The target is NusB, a transcription antitermination protein from Gammaproteobacteria. Its binding site here is a mostly helical surface with adjoining loops, and the binder is a 119-residue nanobody. All structures and binding changes below are computed, not measured in a laboratory.

Target sequence: MSNPRRQARRLAMQGLYQIQITGYESDGVLKQFLSGEYIGNADIPYFKELLTNVDKEESSLWKLVEPFLDRPVREIDPVERAILLIGSYEMAHRLDIPFRVVIAEGIELAKEFGAAESYRYVNSILDALKSYRDSDN

Starting nanobody: EVQLVESGGGVVQPGGSLRLSCAASGFTISYYDMYWYRQAAGIERELIASIFFFGITNYVDSVKGRFTISRDNSENTMYLQMNSLRAEDTGLYYCAASNFISGGALYYWGQGTLVTVSS

The predicted pose of the binder on its target:
Amino acid sequence: MSNPRRQARRLAMQGLYQIQITGYESDGVLKQFLSGEYIGNADIPYFKELLTNVDKEESSLWKLVEPFLDRPVREIDPVERAILLIGSYEMAHRLDIPFRVVIAEGIELAKEFGAAESYRYVNSILDALKSYRDSDN
Amino acid sequence: EVQLVESGGGVVQPGGSLRLSCAASGFTISYYDMYWYRQAAGIERELIASIFFFGITNYVDSVKGRFTISRDNSENTMYLQMNSLRAEDTGLYYCAASNFISGGALYYWGQGTLVTVSS
Repeated sequence: MSNPRRQARRLAMQGLYQIQITGYESDGVLKQFLSGEYIGNADIPYFKELLTNVDKEESSLWKLVEPFLDRPVREIDPVERAILLIGSYEMAHRLDIPFRVVIAEGIELAKEFGAAESYRYVNSILDALKSYRDSDN
Repeated sequence: EVQLVESGGGVVQPGGSLRLSCAASGFTISYYDMYWYRQAAGIERELIASIFFFGITNYVDSVKGRFTISRDNSENTMYLQMNSLRAEDTGLYYCAASNFISGGALYYWGQGTLVTVSS
């Protein structure tokens, strides 16, 4: 049985992917997911949080990620972009989630949806983002 | 060589149904996002239905509830079931495919199939 938060992350990745590819608005994508059979056992409040807040805060999240990128955002695969946005959101705004969990969940999404080597790239970038947490203690 | 070939267009009365097919060759459709676009005379091409590589579908409001996108991976073919057709659905219908997972946006287009809804 899949973890409800893991399912929420999966749906958020798929929703952010759709937004990137089609330009659909996040509210419409959210309604589509909530009205369909895709929800499964997802943590619905967390799915809503991820989809709406990551979409709304995209520019500021990219400012956190960009120092660690080796190429422009537009050259990153849409699956990887969605995963990095979710991971950066959790790293910056969900301090109750250990950074090792943020990284591991990002890797799992990359293995499921990304190209064969996507998980290595996602791991590299998300691991670098833990520096935003390391200096406080 | 990549090809997308649409078929199933024709003339139909308002309220009627048609099923469009998009046969793909040169790639495996299950790894691609697949789309239906339509173009009425004098209007820019409009995206109307999507099926993403992970299987989720989406539609523009004007066709939601009337059109259904689907795919048959064993036949490497995508479909558009069009029900309750209206005069404003008249146009040239294109299938398209893209793959962003392999490091770039690749867009392939069919040549289109004509749908005419008239009494």

Residues are numbered sequentially along each chain, not by an antibody scheme. Each round makes one swap in the baseline, the best binder so far.

Round 1. What does F54L, in CDR2, do to the strength of the complex?

Prediction: It greatly weakens the modelled complex. The binder's Phe54 rests against target Gln14, Tyr17 and Phe113, whereas the leucine variant cannot be placed reliably. Leucine is hydrophobic too, which suggests that the flat ring matters.

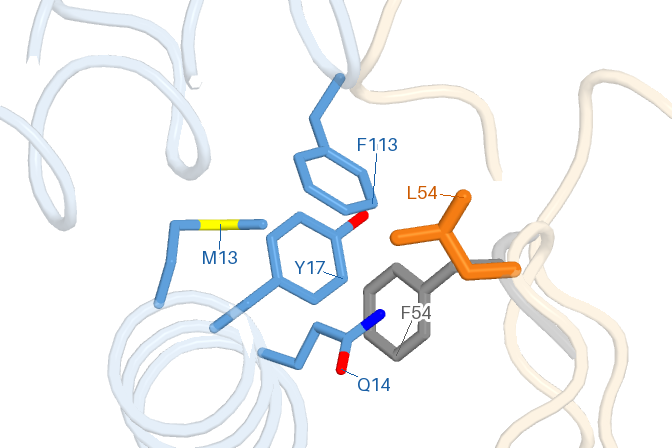
F54L is overlaid on the baseline pose near target Gln14, Tyr17 and Phe113, with the old side chain gray, the new one orange and target residues blue. Only one of the repeated predictions is pictured each time, with dashes for its possible hydrogen bonds; some don't hold up in repeat predictions, and the text doesn't count them.

Round 2. How does predicted affinity change with D33S, in CDR1?

Prediction: Predicted affinity falls sharply. The binder's Asp33 lies against target Tyr17 and hydrogen-bonds to it, but with serine no dependable binding arrangement emerges. A shorter, uncharged side chain is probably a poorer partner for the tyrosine hydroxyl.

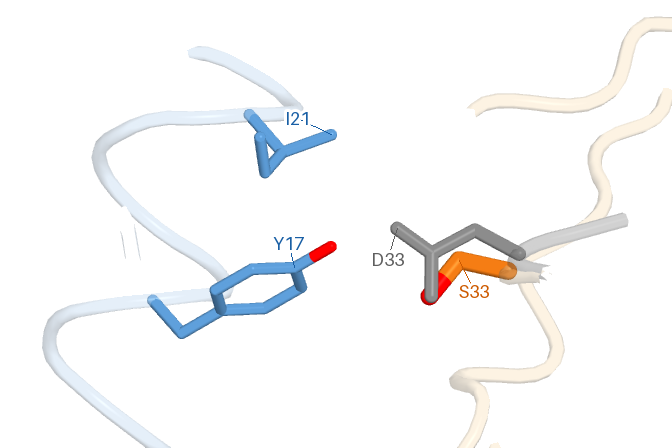
D33S is shown with target Tyr17 and Ile21.

Round 3. Is there any binding benefit from F52R, in CDR2?

Prediction: None, it is expected to be a serious liability. The binder's Phe52 covers target Tyr17, Gln18 and Thr22, and the arginine variant's placement is uncertain. A flexible, charged side chain likely suits this helical face less well than a nonpolar ring.

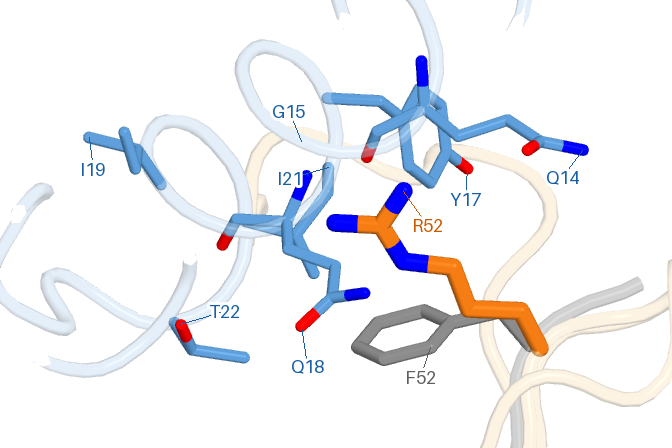
F52R is overlaid on the baseline pose near target Tyr17, Gln18, Ile21 and Thr22.

Round 4. Does binding to the target drop with I101A, in CDR3?

Prediction: No, computed binding holds about steady. The binder's Ile101 only grazes target Asp77 and Ala115, and alanine makes no lasting contact. Elsewhere, binder Ser50 gains a hydrogen bond to target Tyr24, while binder Phe100 leaves target Ile21 and binder Gly103 loses its backbone hydrogen bond to target Asp77. These shifts may offset one another, and the swap is not kept.

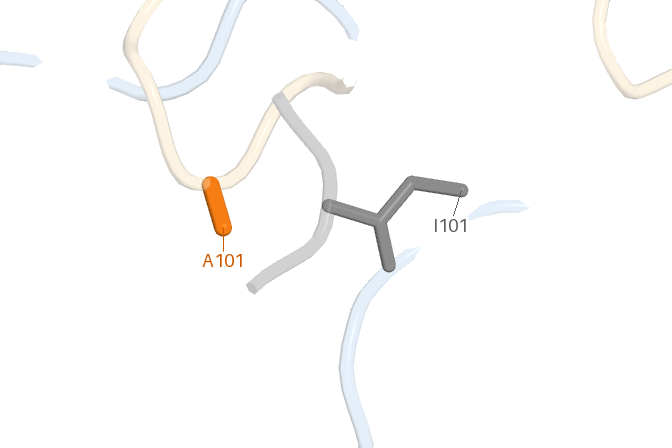
I101A is shown with the baseline binder laid onto the variant's pose and no target residue close enough to draw.

Round 5. Does the D33Y variant enhance binding to the target?

Prediction: No, it strongly reduces predicted binding. Aspartate's hydrogen bond and packing with target Tyr17 give way to a complex too uncertain to interpret. Tyrosine can also form hydrogen bonds, but its bulky ring probably puts the polar group out of position.

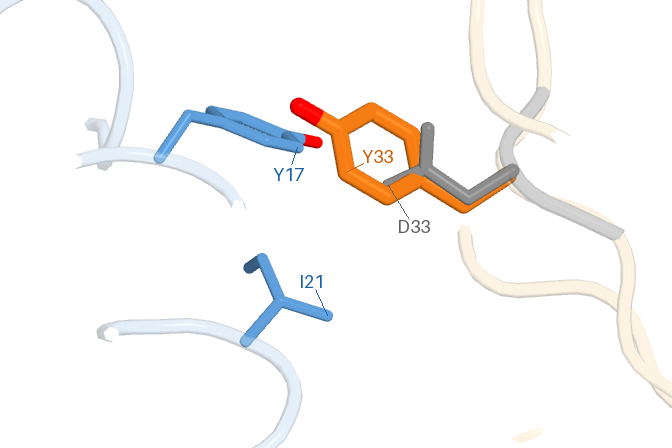
D33Y is overlaid on the baseline pose beside target Tyr17 and Ile21.

Round 6. Does F54H favour or disfavour binding?

Prediction: It heavily disfavours modelled binding. Where phenylalanine meets target Gln14, Tyr17 and Phe113, histidine yields no trustworthy arrangement. Its ring is smaller and more polar, so aromatic character alone seems insufficient.

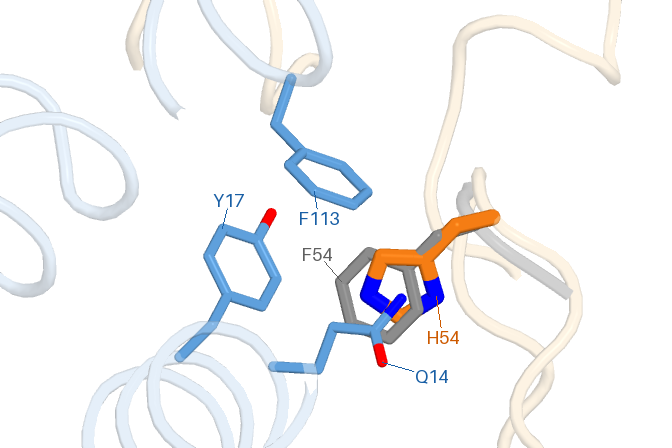
F54H is overlaid on the baseline pose beside target Gln14, Tyr17 and Phe113.

Round 7. What does F54W do to the strength of the complex?

Prediction: The computed complex is much weaker. Tryptophan still reaches target Gln14, Tyr17 and Phe113, but the binder's Ile56 loses contact with target Gln14. The larger ring may disturb the packing around it.

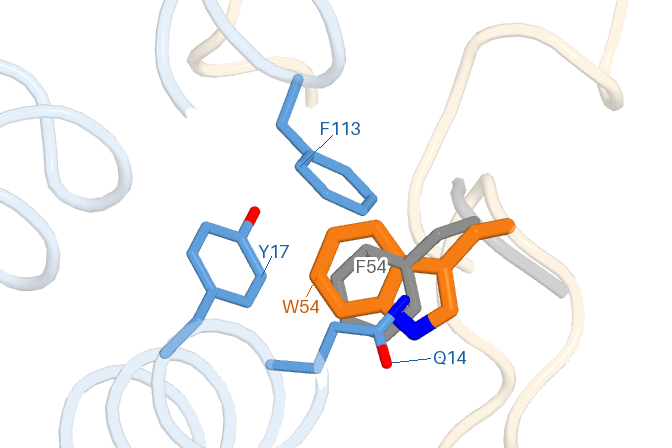
F54W is shown with target Gln14, Tyr17 and Phe113.

Round 8. What change in predicted affinity results from N58A, in CDR2?

Prediction: Predicted affinity rises, and N58A joins the baseline. The binder's Asn58 hydrogen-bonds to target Gln18 and leans on target Tyr24 and Gln32, whereas alanine only brushes them. Meanwhile, binder Phe52 gains contact with target Ile21. A smaller residue may let the loop settle more favourably, outweighing the lost hydrogen bond.

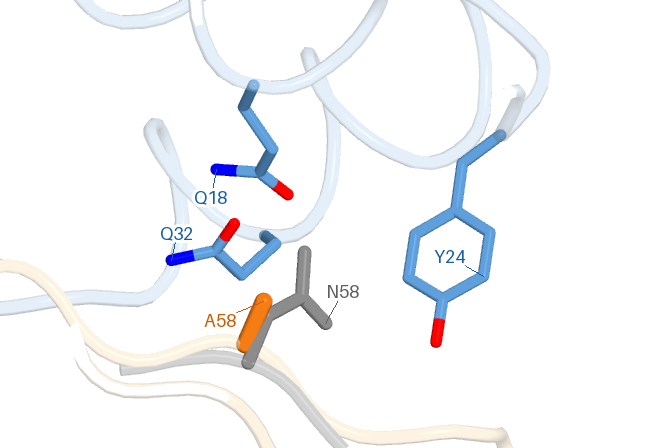
N58A is shown with target Gln18, Tyr24 and Gln32.

Round 9. Does A58V bring any binding benefit?

Prediction: None, it is a large predicted liability, so alanine stays. Valine skims target Gln18 and Gln32, as alanine does, but misses target Tyr24. Binder Tyr35 also parts from target Ile21, and binder Leu47 and Phe52 from target Thr22. The branched side chain may shift how the nanobody sits, consistent with a preference for a small residue here.

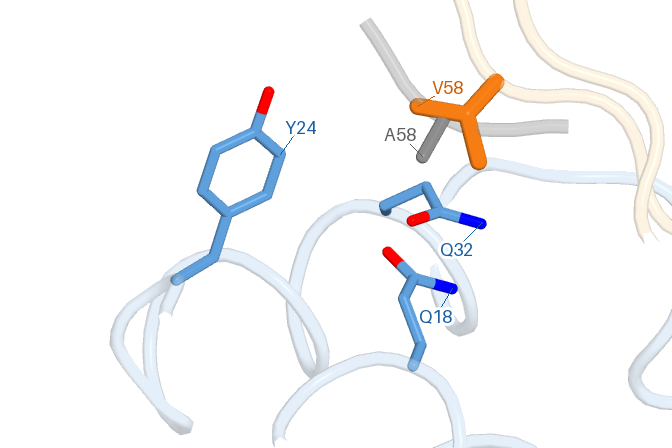
A58V is shown with target Gln18, Tyr24 and Gln32.

Round 10. Does binding drop with A105W, in CDR3?

Prediction: No, predicted binding climbs, and the swap is carried forward. The binder's Ala105 has no consistent contact with the target, while tryptophan reaches target Ile21 and Pro78. Its broad ring plausibly helps by covering these nonpolar side chains.

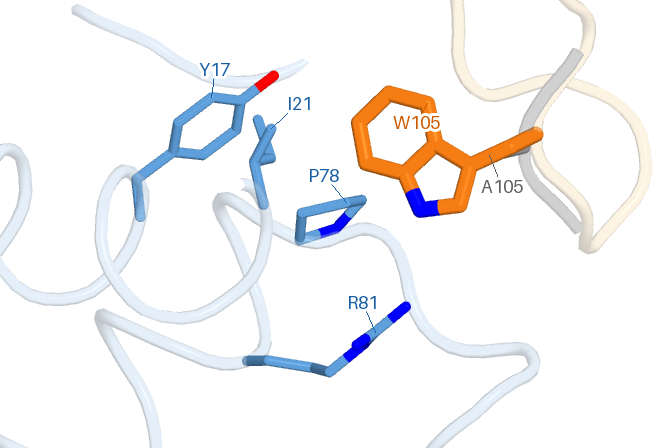
A105W is shown with target Tyr17, Ile21, Pro78 and Arg81.

Round 11. Does Y31E, in CDR1, enhance binding?

Prediction: No, modelled binding is essentially unaltered, and the binder keeps Tyr31. Neither tyrosine nor glutamate stays in touch with the target, which probably explains why trading a ring for a negative charge matters little.

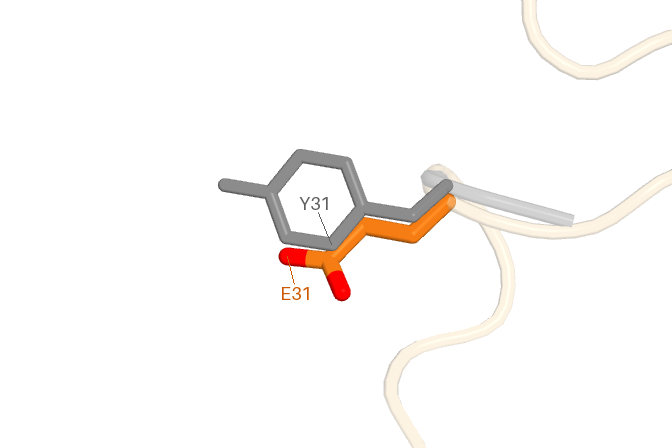
Y31E is shown with no target residue near enough to draw.

Round 12. Is F54T favourable or unfavourable for binding?

Prediction: It is expected to be highly unfavourable. Phenylalanine's packing against target Gln14, Tyr17 and Phe113 is exchanged for a binder with no well-defined placement. Small, polar threonine probably cannot fill the space the ring leaves.

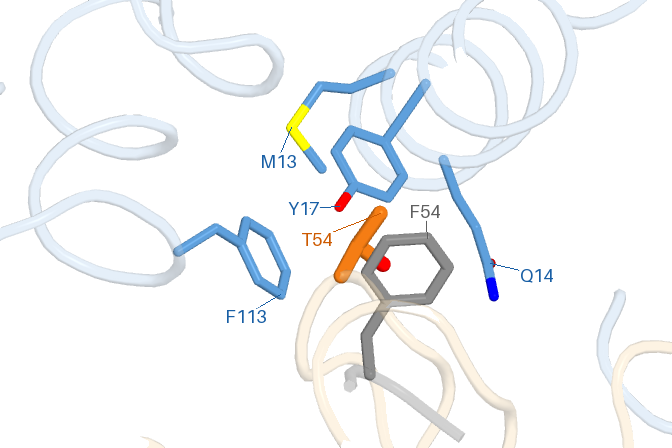
F54T is shown with target Met13, Gln14, Tyr17 and Phe113.

Round 13. What does N99R, in CDR3, do to the strength of the complex?

Prediction: It strengthens the modelled complex and enters the baseline. Neither asparagine nor arginine makes a persistent contact with the target, so the contacts do not explain the gain.

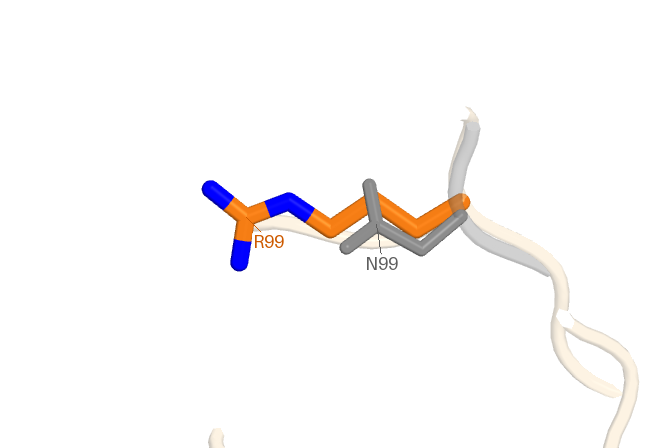
N99R is shown with no target residue in drawing range.

Round 14. How does predicted affinity respond to F54I?

Prediction: Predicted affinity falls steeply. Isoleucine retains phenylalanine's contacts with target Gln14, Tyr17 and Phe113, and even adds a backbone hydrogen bond to that glutamine. A branched aliphatic group may touch the same neighbours without fitting them as closely as a flat ring.

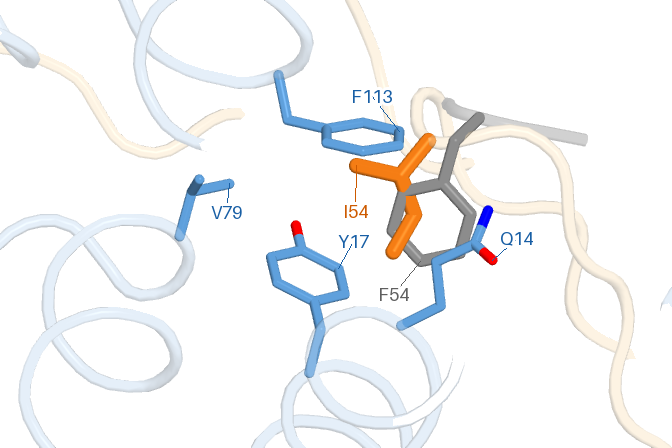
F54I is shown with target Gln14, Tyr17, Val79 and Phe113.

Round 15. Is there any binding benefit from Y59F, in CDR2?

Prediction: No notable benefit or harm is predicted, and the binder keeps Tyr59. Either ring makes only glancing contact with target Tyr24, so the hydroxyl appears to contribute little.

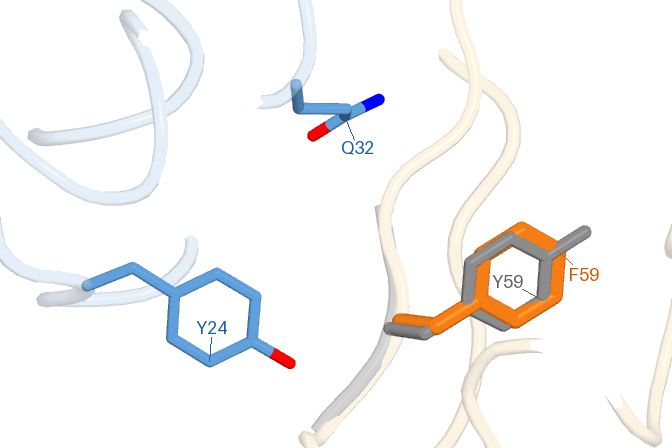
Y59F is shown with target Tyr24 and Gln32.

Round 16. Does binding drop in the Y31K variant?

Prediction: No, computed binding stays roughly level, and the baseline stands. Lysine, like the tyrosine it replaces, finds no stable partner on the target. This position seems to tolerate either charge because it lies outside the interface.

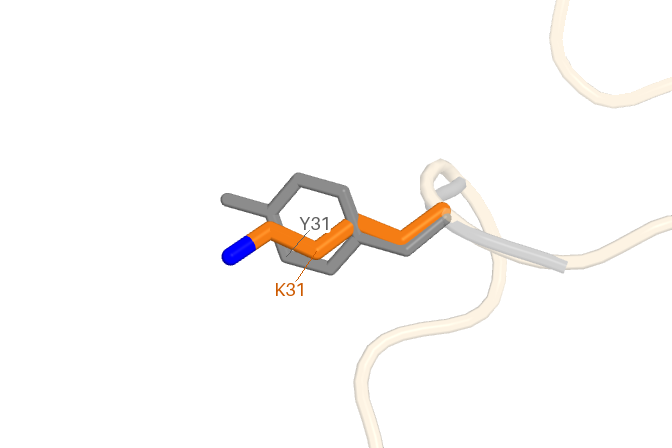
Y31K is shown with no target residue close enough to include.

Round 17. Does the D33E variant enhance binding?

Prediction: No, it greatly reduces predicted binding. Glutamate preserves aspartate's charge, along with its hydrogen bond and packing with target Tyr17, while a backbone hydrogen bond to target Gln32 passes from binder Thr57 to binder Tyr59. These contacts hardly account for so large a loss, though the extra length may strain the fit.

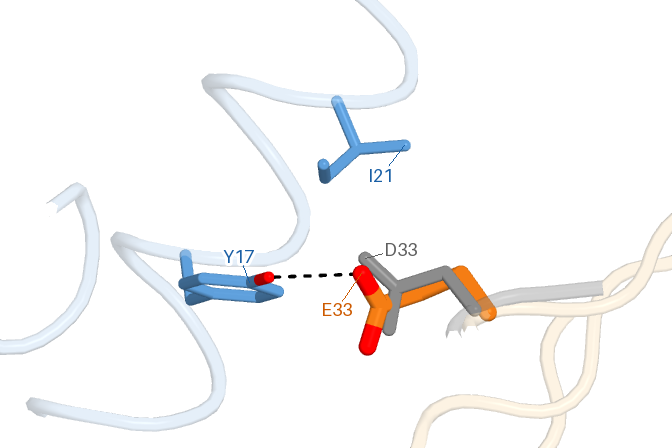
D33E is shown with target Tyr17 and Ile21.

Round 18. Does F54H favour or disfavour binding when the baseline carries N58A+A105W+N99R?

Prediction: It again strongly disfavours modelled binding. This time histidine can be placed against target Gln14 and Phe113, but it lacks phenylalanine's contact with target Tyr17. The smaller, more polar ring apparently covers too little of the patch.

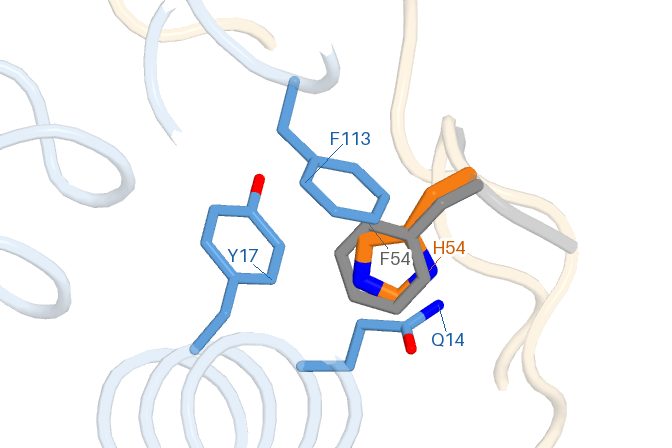
F54H is shown with target Gln14, Tyr17 and Phe113.

The best design overall is N58A+A105W+N99R, which has a confidently modelled interface and ranks far above the start in predicted binding.

Final nanobody: EVQLVESGGGVVQPGGSLRLSCAASGFTISYYDMYWYRQAAGIERELIASIFFFGITAYVDSVKGRFTISRDNSENTMYLQMNSLRAEDTGLYYCAASRFISGGWLYYWGQGTLVTVSS

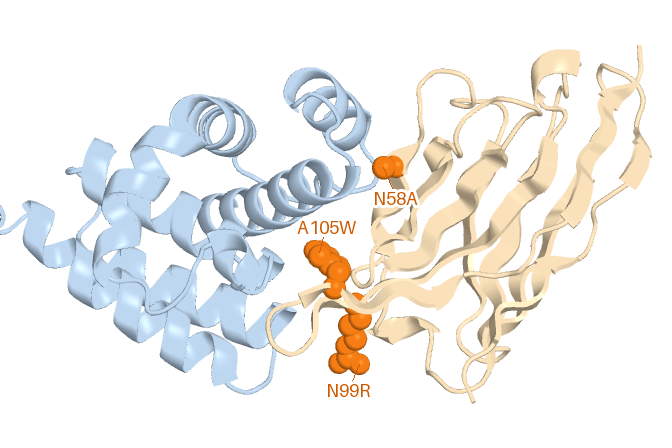
The whole final complex is shown with the target pale blue, the binder pale orange and the side chains that differ from the start as orange spheres.

The predictions favour a binder that lays aromatic rings over the target helix bearing Gln14, Tyr17, Gln18 and Ile21. The binder's Phe52 and Phe54 are central, joined by Tyr35 and Phe53, which are untested. Position 54 prefers phenylalanine to every alternative tried, whether aliphatic, polar or a different ring, and position 52 prefers it to arginine. Binder position 33 favours aspartate for meeting target Tyr17, with serine, tyrosine and even glutamate faring far worse.

Around this core, the predictions favour a small alanine at binder position 58, beside target Gln18, and a broad tryptophan at 105, over target Ile21 and Pro78. Arginine is favoured at binder position 99 for reasons that remain unclear, while the swaps tried at 31, 59 and 101 make little difference. The changes to avoid, by these predictions, are added bulk at 58, arginine at 52, and departures from the binder's Asp33 and Phe54, however conservative they look.